The target was a DinB-like domain-containing protein from Bacillaceae, possibly a single domain of it: MSDTKDLILELEQFTSWVLSLQTIEERLFFKPIKEGKWSPAEIITHITFWDRYIVDEMLPAMNQNAKIESVEFEVINSRASKHAMSGISKKQIIDNQIIARNNVISLLREKTDEEFFAKFTLNGEEIDPYSGYPHTMYNYFAGFAWHDNHHKKQIEVFLNENSITLLK

The starting design was an 83-residue minibinder: MLSRAELRELLREYGDDPEIRRLIRALVRSTNMSEEARRAFRSAMIDGDNDELARYLEEAARSASPESVRPLYSALRRRARLR

The two are predicted to dock like this:
């Protein structure tokens, strides 16, 4: 019970950090963090499109003994990059991410521990090769909490590299 | 043995191929990676970050048996020859 509540809280708290990105300059938000890499705009939109995919496709399928096949990741990622570069504003990208994550949180809050730890197969595998644990809703989202923090660190490093220009 | 640069280029071209992804997962299962490294690898797969994938695959290949690496590397080389 407390482990699932802690995980949900961590996923939710990500939106507070995303909201703080409203304070950075529009130009910096759309600047690639390094040559050939995503910008903060693309990174945040990437998380949004994954949250939407999770709500629409993965969460409804996560039942005891389900056999789930995931979409190819490039399908999601290419759509997200195209959208981030469509002329959409920083404010709208940030608002969209917060809305998408709140939808995830709303659904997760309605789940029991039994549902969180129900075991399923993903892409023909019972054990998640990246965690070494069975595929469960809990382990799936624990991986995305790590993924959130990974991207947060990427963006924060980029901002620190440019902070003198922002603070001056 | 493929270099990091060769791996990066082949993954950029063929990394979305379901067979290649399956072979990558098999290699990850066969290596002795820390949990932190496995989570980073998962994130690189999700993101399509071929620089990071190539780095992790190169490290995994050094610690894995030749039998573990061979299926992935053969599949990548085969696809490169059919360009």
């Amino acid at each position: 019970m407390s482990d699932t509540k802690d995980l949900i809280l961590e996923l939710e708290q990500f939106t507070s950090w995303v909201l703080s990105l409203q304070t950075i300059e529009e130009r910096l938000f759309f600047k690639p963090i390094k040559e050939g890499k995503w910008s903060p705009a693309e990174i945040i939109t990437h998380i949004t499109f994954w949250d939407r995919y999770i709500v629409d496709e993965m969460l409804p399928a996560m039942n005891q003994n389900a056999k789930i096949e995931s979409v190819e990741f490039e399908v999601i990622n290419s759509r997200a990059s195209k959208h981030a570069m469509s002329g959409i504003s920083k404010k709208q990208i940030i608002d969209n991410q917060i809305i998408a994550r709140n939808n995830v949180i709303s659904l997760l809050r309605e789940k029991t521990d039994e549902e969180f730890f129900a075991k399923f197969t993903l892409n023909g595998e019972e054990i998640d090769p990246y965690s070494g644990y069975p595929h469960t809703m809990y382990n799936y989202f624990a991986g995305f909490a790590w993924h959130d923090n990974h991207h947060k660190k990427q963006i924060e490093v980029f901002l620190n590299e440019n902070s003198i220009t922002l603070l001056k | 043995m493929l270099s990091r640069a060769e791996l990066r280029e082949l993954l950029r071209e063929y990394g979305d191929d379901p067979e290649i992804r399956r072979l990558i997962r098999a290699l990850v299962r066969s290596t002795n990676m820390s949990e932190e490294a496995r989570r980073a690898f998962r994130s690189a797969m999700i993101d399509g970050d071929n620089d990071e994938l190539a780095r992790y695959l190169e490290e995994a290949a050094r610690s894995a048996s030749p039998e573990s690496v061979r299926p992935l590397y053969s599949a990548l080389r085969r696809r490169a020859r059919l360009r």

The target site combined aromatic surfaces (Trp50, Phe73, Tyr130, Phe144, Trp146), a histidine cluster (His46, His147, His151) and loops bearing Lys37 and Glu125. Binder helix 3 lay along the aromatics and histidines, while helix 2 met the Glu125 loop. All structures were computed models, and all binding outcomes were predictions drawn from them, not measurements. Each round mutated the best design so far, the parent sequence.

## Round 1

The binder received aspartate in place of Glu36, lysine in place of Arg38, phenylalanine in place of Arg42 and alanine in place of Leu82. Glu36 had hydrogen-bonded to target Trp146, Arg38 had touched target Pro129 and Tyr130, and Arg42 had lain against target Tyr130, Gly143 and Phe144. Leu82 had no stable contact.

The variant scored above the starting design and became the parent. Asp36 kept the hydrogen bond and Lys38 still met Tyr130. Phe42 covered the same largely aromatic patch as arginine and plausibly suited it better, although no mutation was tested alone.

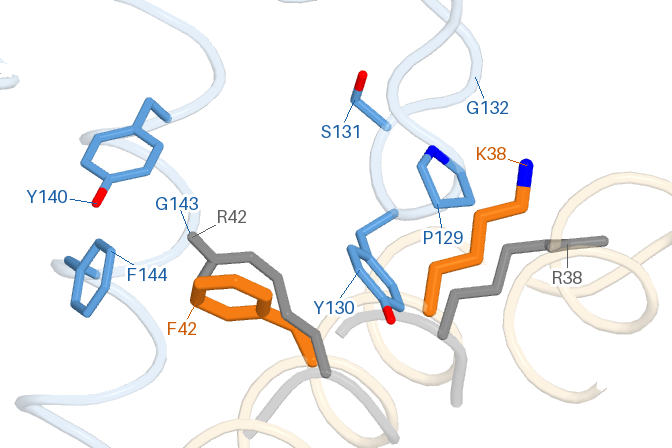
Phenylalanine in place of Arg42 and lysine in place of Arg38 (old side chains gray, new orange), with target Pro129, Tyr130 and Phe144 in blue. These views use one predicted model apiece and draw its polar contacts as dashes; some don't hold up in repeat predictions, and the text doesn't count them.

## Round 2

Helix 3 took lysine in place of Asp36, arginine in place of both Lys38 and Met45, and glutamine in place of Phe41. Asp36 had bonded to target Trp146; the others had touched target Tyr130, Met45 only faintly.

The set was predicted to be deleterious. Arg38 shifted to target Ser131 and Tyr133, and Arg45 met target Phe73 and Tyr130. Lys36 lost the hydrogen bond and helix 2 lost some packing, which may have outweighed those gains.

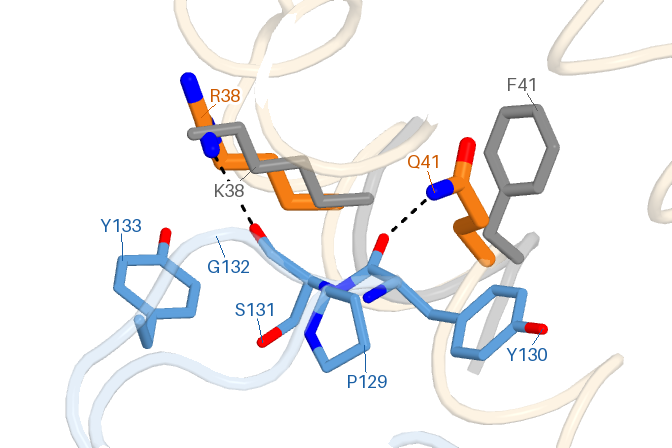
Arginine in place of Lys38 and glutamine in place of Phe41, near target Tyr130, Ser131 and Tyr133.

## Round 3

Alanine was introduced in place of Arg39, which had contacted target Ala142, Gly143 and Trp146, and lysine in place of Ile46, which had nestled against target Trp50, Phe144 and His147.

This design scored far below the parent and could not be placed reliably on the target. A charge in the aromatic pocket was a likely cause, though shortening residue 39 may have contributed.

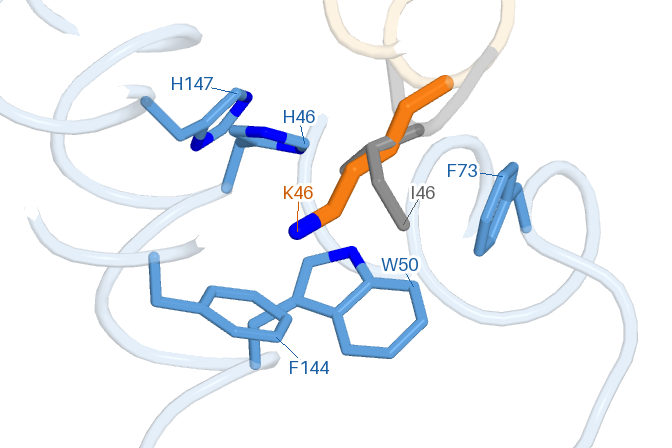
Lysine in place of Ile46, near target Trp50, Phe73 and Phe144.

## Round 4

The mutations were leucine in place of the pocket residue Ile46 and histidine in place of Asp49, a loop residue salt-bridged to target Lys37.

Together they were predicted to be strongly deleterious. Leu46 preserved the pocket contacts, whereas His49 only grazed target Trp38 and Gln154, making the lost salt bridge the likelier explanation.

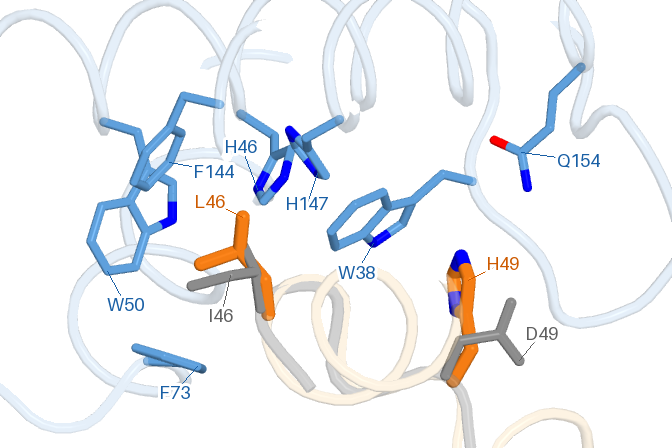
Leucine in place of Ile46 and histidine in place of Asp49, near target Trp38, Trp50 and Gln154.

## Round 5

Lysine went in place of Arg21, which had brushed target Phe73, and valine in place of Ala40, which had rested on target Trp146.

The pair scored below the parent, despite a new salt bridge from Lys21 to target Glu72. Val40 still met Trp146, but binder Asp36 lost its hydrogen bond there and helix 2 lost some packing. The branched valine may have shifted the binder.

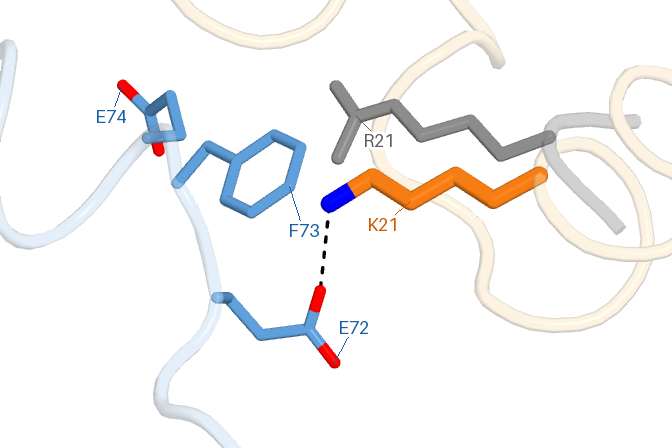
Lysine in place of Arg21, near target Glu72 and Phe73.

## Round 6

This round put histidine in place of Asp16, methionine in place of Asp36, and serine in place of both Phe41 and Met45. Asp16 had sat near the like charge of target Glu74, Asp36 had bonded to target Trp146, and the others had bordered target Tyr130.

The combination was predicted to be neutral, and the parent was retained. His16 touched Glu74 without the like-charge pairing, perhaps offsetting the hydrogen bond lost with Met36. Ser41 still reached Tyr130.

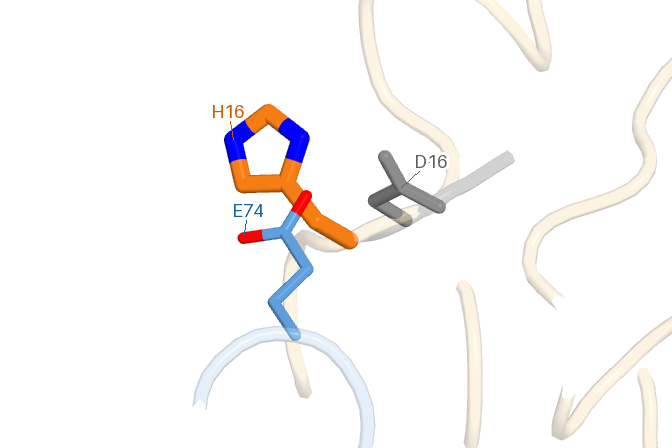
Histidine in place of Asp16, beside target Glu74.

## Round 7

Tyrosine was tried in place of Phe41 and valine in place of Phe42. Both original rings had touched target Tyr130, and Phe42 had also reached target Gly143 and Phe144.

The result scored far below the parent. Both new residues met Tyr130, but Val42 fell short of Gly143 and Phe144, suggesting that this patch needed a longer side chain.

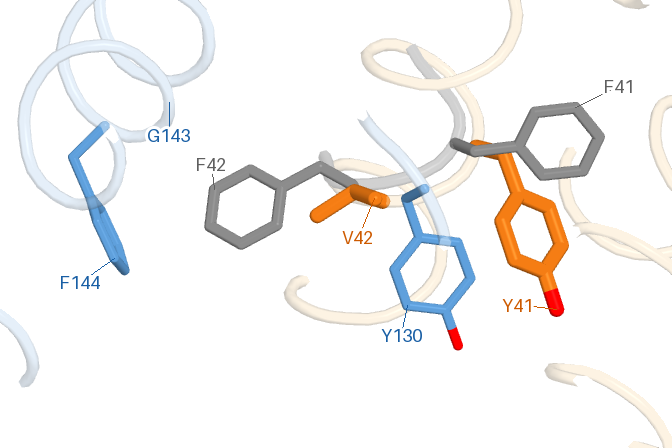
Valine in place of Phe42 and tyrosine in place of Phe41, near target Tyr130 and Phe144.

## Round 8

The variant carried lysine in place of Asp16, methionine in place of Phe42, tyrosine in place of Ser43 and leucine in place of Asp49. Their target partners had been, respectively, Glu74, the Phe144 patch, Trp146 with His150, and Lys37.

These mutations were predicted to be highly deleterious, and no dependable complex emerged. Crowding at position 43, the missing ring or the removed acid at 49 could each have contributed.

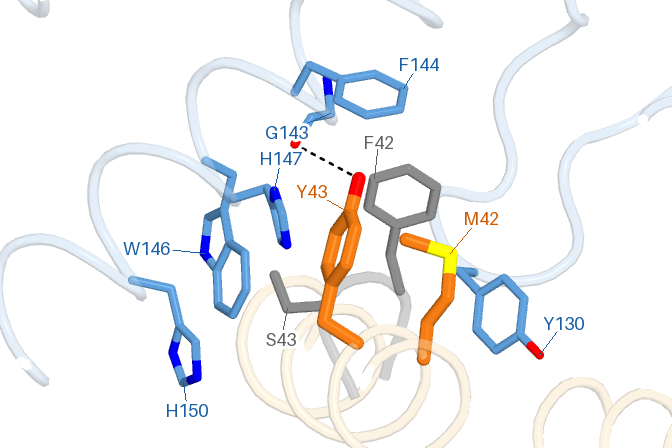
Tyrosine in place of Ser43 and methionine in place of Phe42, near target Phe144, Trp146 and His150.

## Round 9

Lysine was put in place of both Arg25 and Asp49, previously salt-bridged to target Glu125 and Lys37, respectively. Histidine in place of Arg39 and tryptophan in place of Phe42 altered residues lying against target Gly143 and nearby aromatics.

The design scored far below the parent, with its position unresolved. Lys49 may have repelled target Lys37, and tryptophan may have been too bulky.

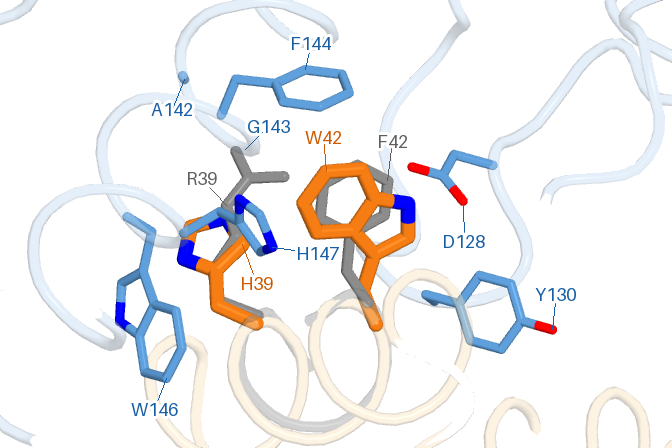
Histidine in place of Arg39 and tryptophan in place of Phe42, near target Tyr130, Gly143 and Trp146.

## Round 10

Helix 3 received arginine in place of Glu35, which had lacked a stable contact, and tyrosine in place of Arg39, which had lain on target Ala142, Gly143 and Trp146.

Predicted to be beneficial, the pair was carried forward. Tyr39 spanned target Tyr130, Gly143 and Trp146, while Arg35 found no consistent partner. Aromatic packing was the likelier reason, although the charge change at 35 could not be excluded.

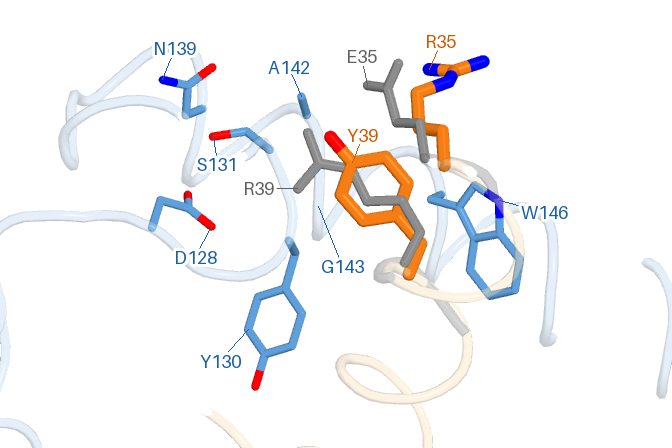
Tyrosine in place of Arg39 and arginine in place of Glu35, near target Tyr130, Gly143 and Trp146.

## Round 11

The mutations were glutamate in place of Asp16, valine in place of Arg29, aspartate in place of Tyr39 and alanine in place of Glu52. On the target, Asp16 had bordered Glu74, Arg29 had engaged Glu125, Ile127 and Pro129, and Tyr39 had spanned Tyr130 and Trp146. Glu52 had no regular partner.

The variant scored far below the parent and gave no trustworthy arrangement. Removing a salt bridge and an interface ring together was a plausible cause.

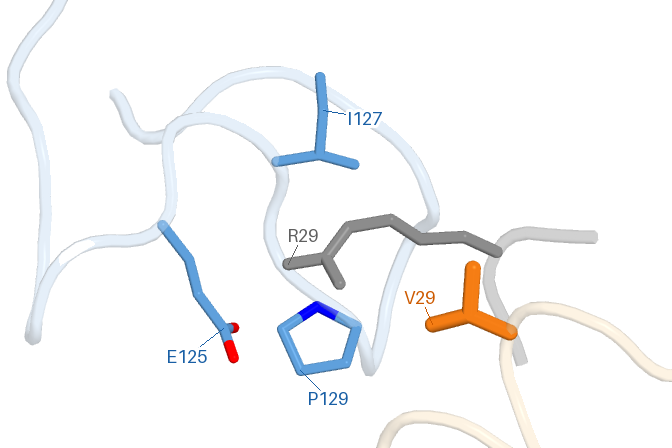
Valine in place of Arg29, near target Glu125, Ile127 and Pro129.

## Round 12

Glutamine went in place of Arg25, leucine in place of Arg29, glutamate in place of the peripheral Met45 and tyrosine in place of Asp47. Both arginines had paired with target Glu125, and Asp47 had hydrogen-bonded to the target's histidine cluster.

The set was predicted to be severely deleterious, and the binder's placement was uncertain. Neutral residues could not replace the salt bridges, and tyrosine probably fitted poorly among the histidines.

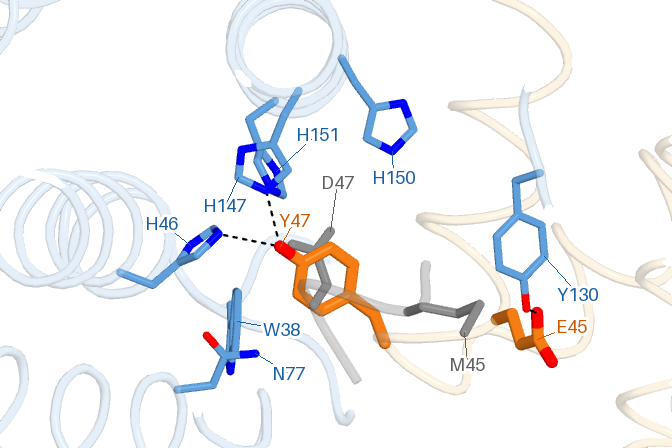
Tyrosine in place of Asp47 and glutamate in place of Met45, near target His46, Tyr130 and His147.

## Round 13

Histidine was tested in place of Lys38, which had touched target Tyr130, alongside valine in place of Phe42, which had covered target Tyr130, Gly143 and Phe144.

The pair scored far below the parent. His38 added hydrogen bonds to the target backbone at Tyr130 and Ser131, but Val42 touched only Tyr130. As in round 7, the uncovered patch was the probable cost.

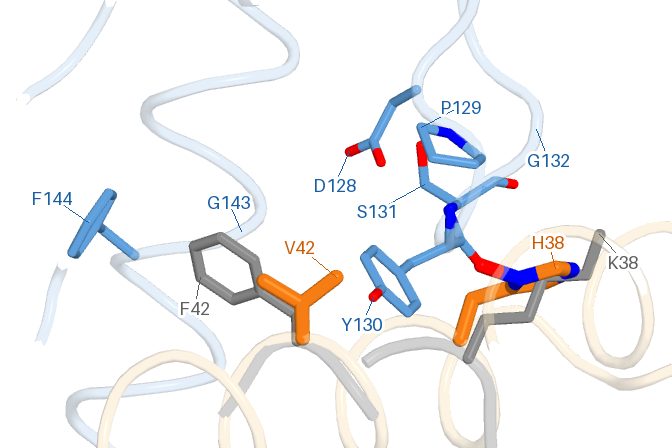
Histidine in place of Lys38 and valine in place of Phe42, near target Tyr130, Ser131 and Phe144.

## Round 14

The binder took arginine in place of Asp36, the partner of target Trp146, and glutamate in place of Asp47, which had rested on target Trp38 and bonded to the histidine cluster.

The change was predicted to be strongly deleterious, leaving no reliable contacts to inspect. Glutamate kept the charge but may have been too long for the cluster; its effect was not separated from that of Arg36.

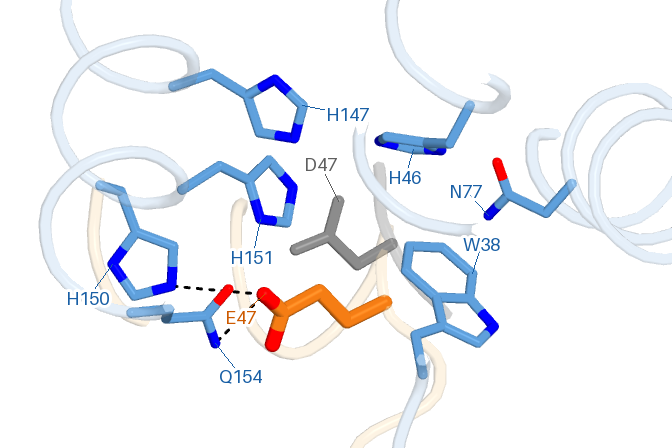
Glutamate in place of Asp47, near target His46, His147 and His151.

## Round 15

Histidine was introduced in place of Arg21, which had skimmed target Phe73, and leucine in place of Ile46, which had occupied the target's aromatic pocket.

This variant scored above the parent and replaced it. His21 settled against Phe73, and Leu46 kept the pocket contacts and the backbone hydrogen bond to target Asn77. Closer packing around Phe73 may have helped. Leucine's acceptance here also pointed to His49 as the problem in round 4.

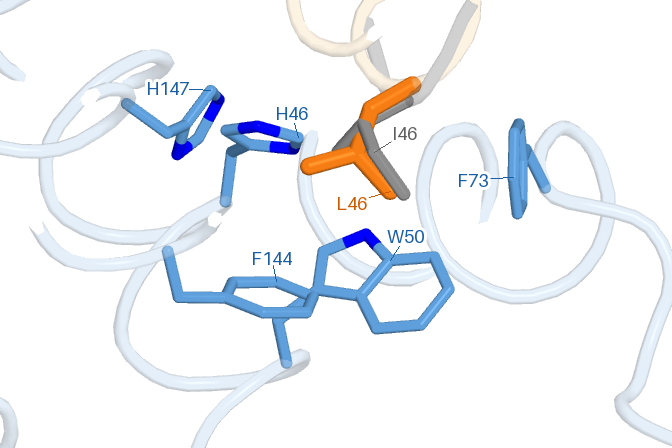
Leucine in place of Ile46, near target Trp50, Phe73 and Phe144.

## Round 16

This round put lysine in place of Arg29, alanine in place of Leu46, and glutamate in place of both Ala40 and Asp47. Their respective target contacts had been the Glu125 loop, the aromatic pocket, Trp146 and the histidine cluster.

The design scored far below the parent, without a credible bound arrangement. An underfilled pocket and an overlong acid at 47 were plausible contributors.

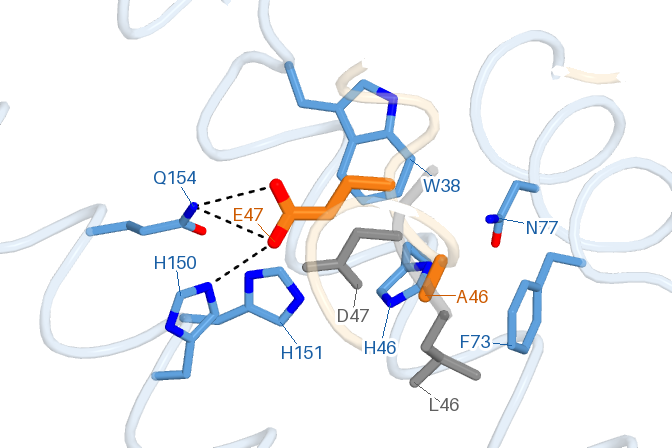
Glutamate in place of Asp47 and alanine in place of Leu46, near target His46, Phe73 and His151.

## Final design and site preferences

The best design came from round 15 and scored far above the start: MLSRAELRELLREYGDDPEIHRLIRALVRSTNMSRDAKYAFFSAMLDGDNDELARYLEEAARSASPESVRPLYSALRRRARAR

It carried the new residues His21, Arg35, Asp36, Lys38, Tyr39, Phe42, Leu46 and Ala82.

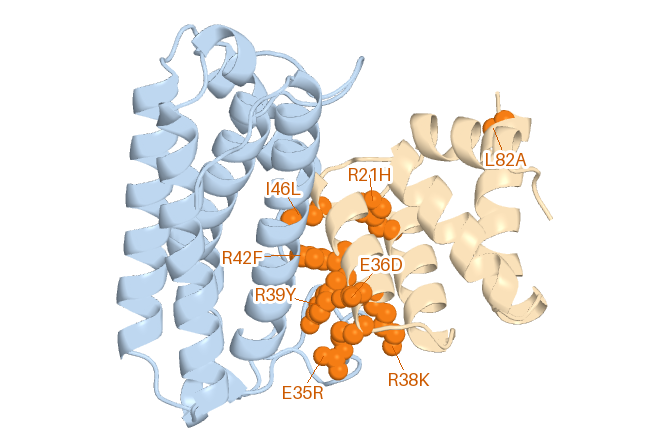
The final complex, with the target pale blue, the binder pale orange and side chains differing from the start as orange spheres.

Because mutations came in groups, preferences at single positions remained inferences. On binder helix 3, the predictions favored tyrosine at 39 between target Tyr130 and Trp146, phenylalanine at 42 over target Gly143 and Phe144, leucine or isoleucine at 46 in the aromatic pocket, and aspartate at 47 against the histidines. Around this core, they favored small residues at 40 and 43 beside target Trp146, arginines at 25 and 29 facing target Glu125, and aspartate at 49 facing target Lys37. Binder positions 16, 36, 41 and 45 appeared more tolerant.

The predictions argued against valine at 42, a charged or very small residue at 46, a longer side chain at 47, added bulk at 40 or 43, and giving up the flanking salt bridges.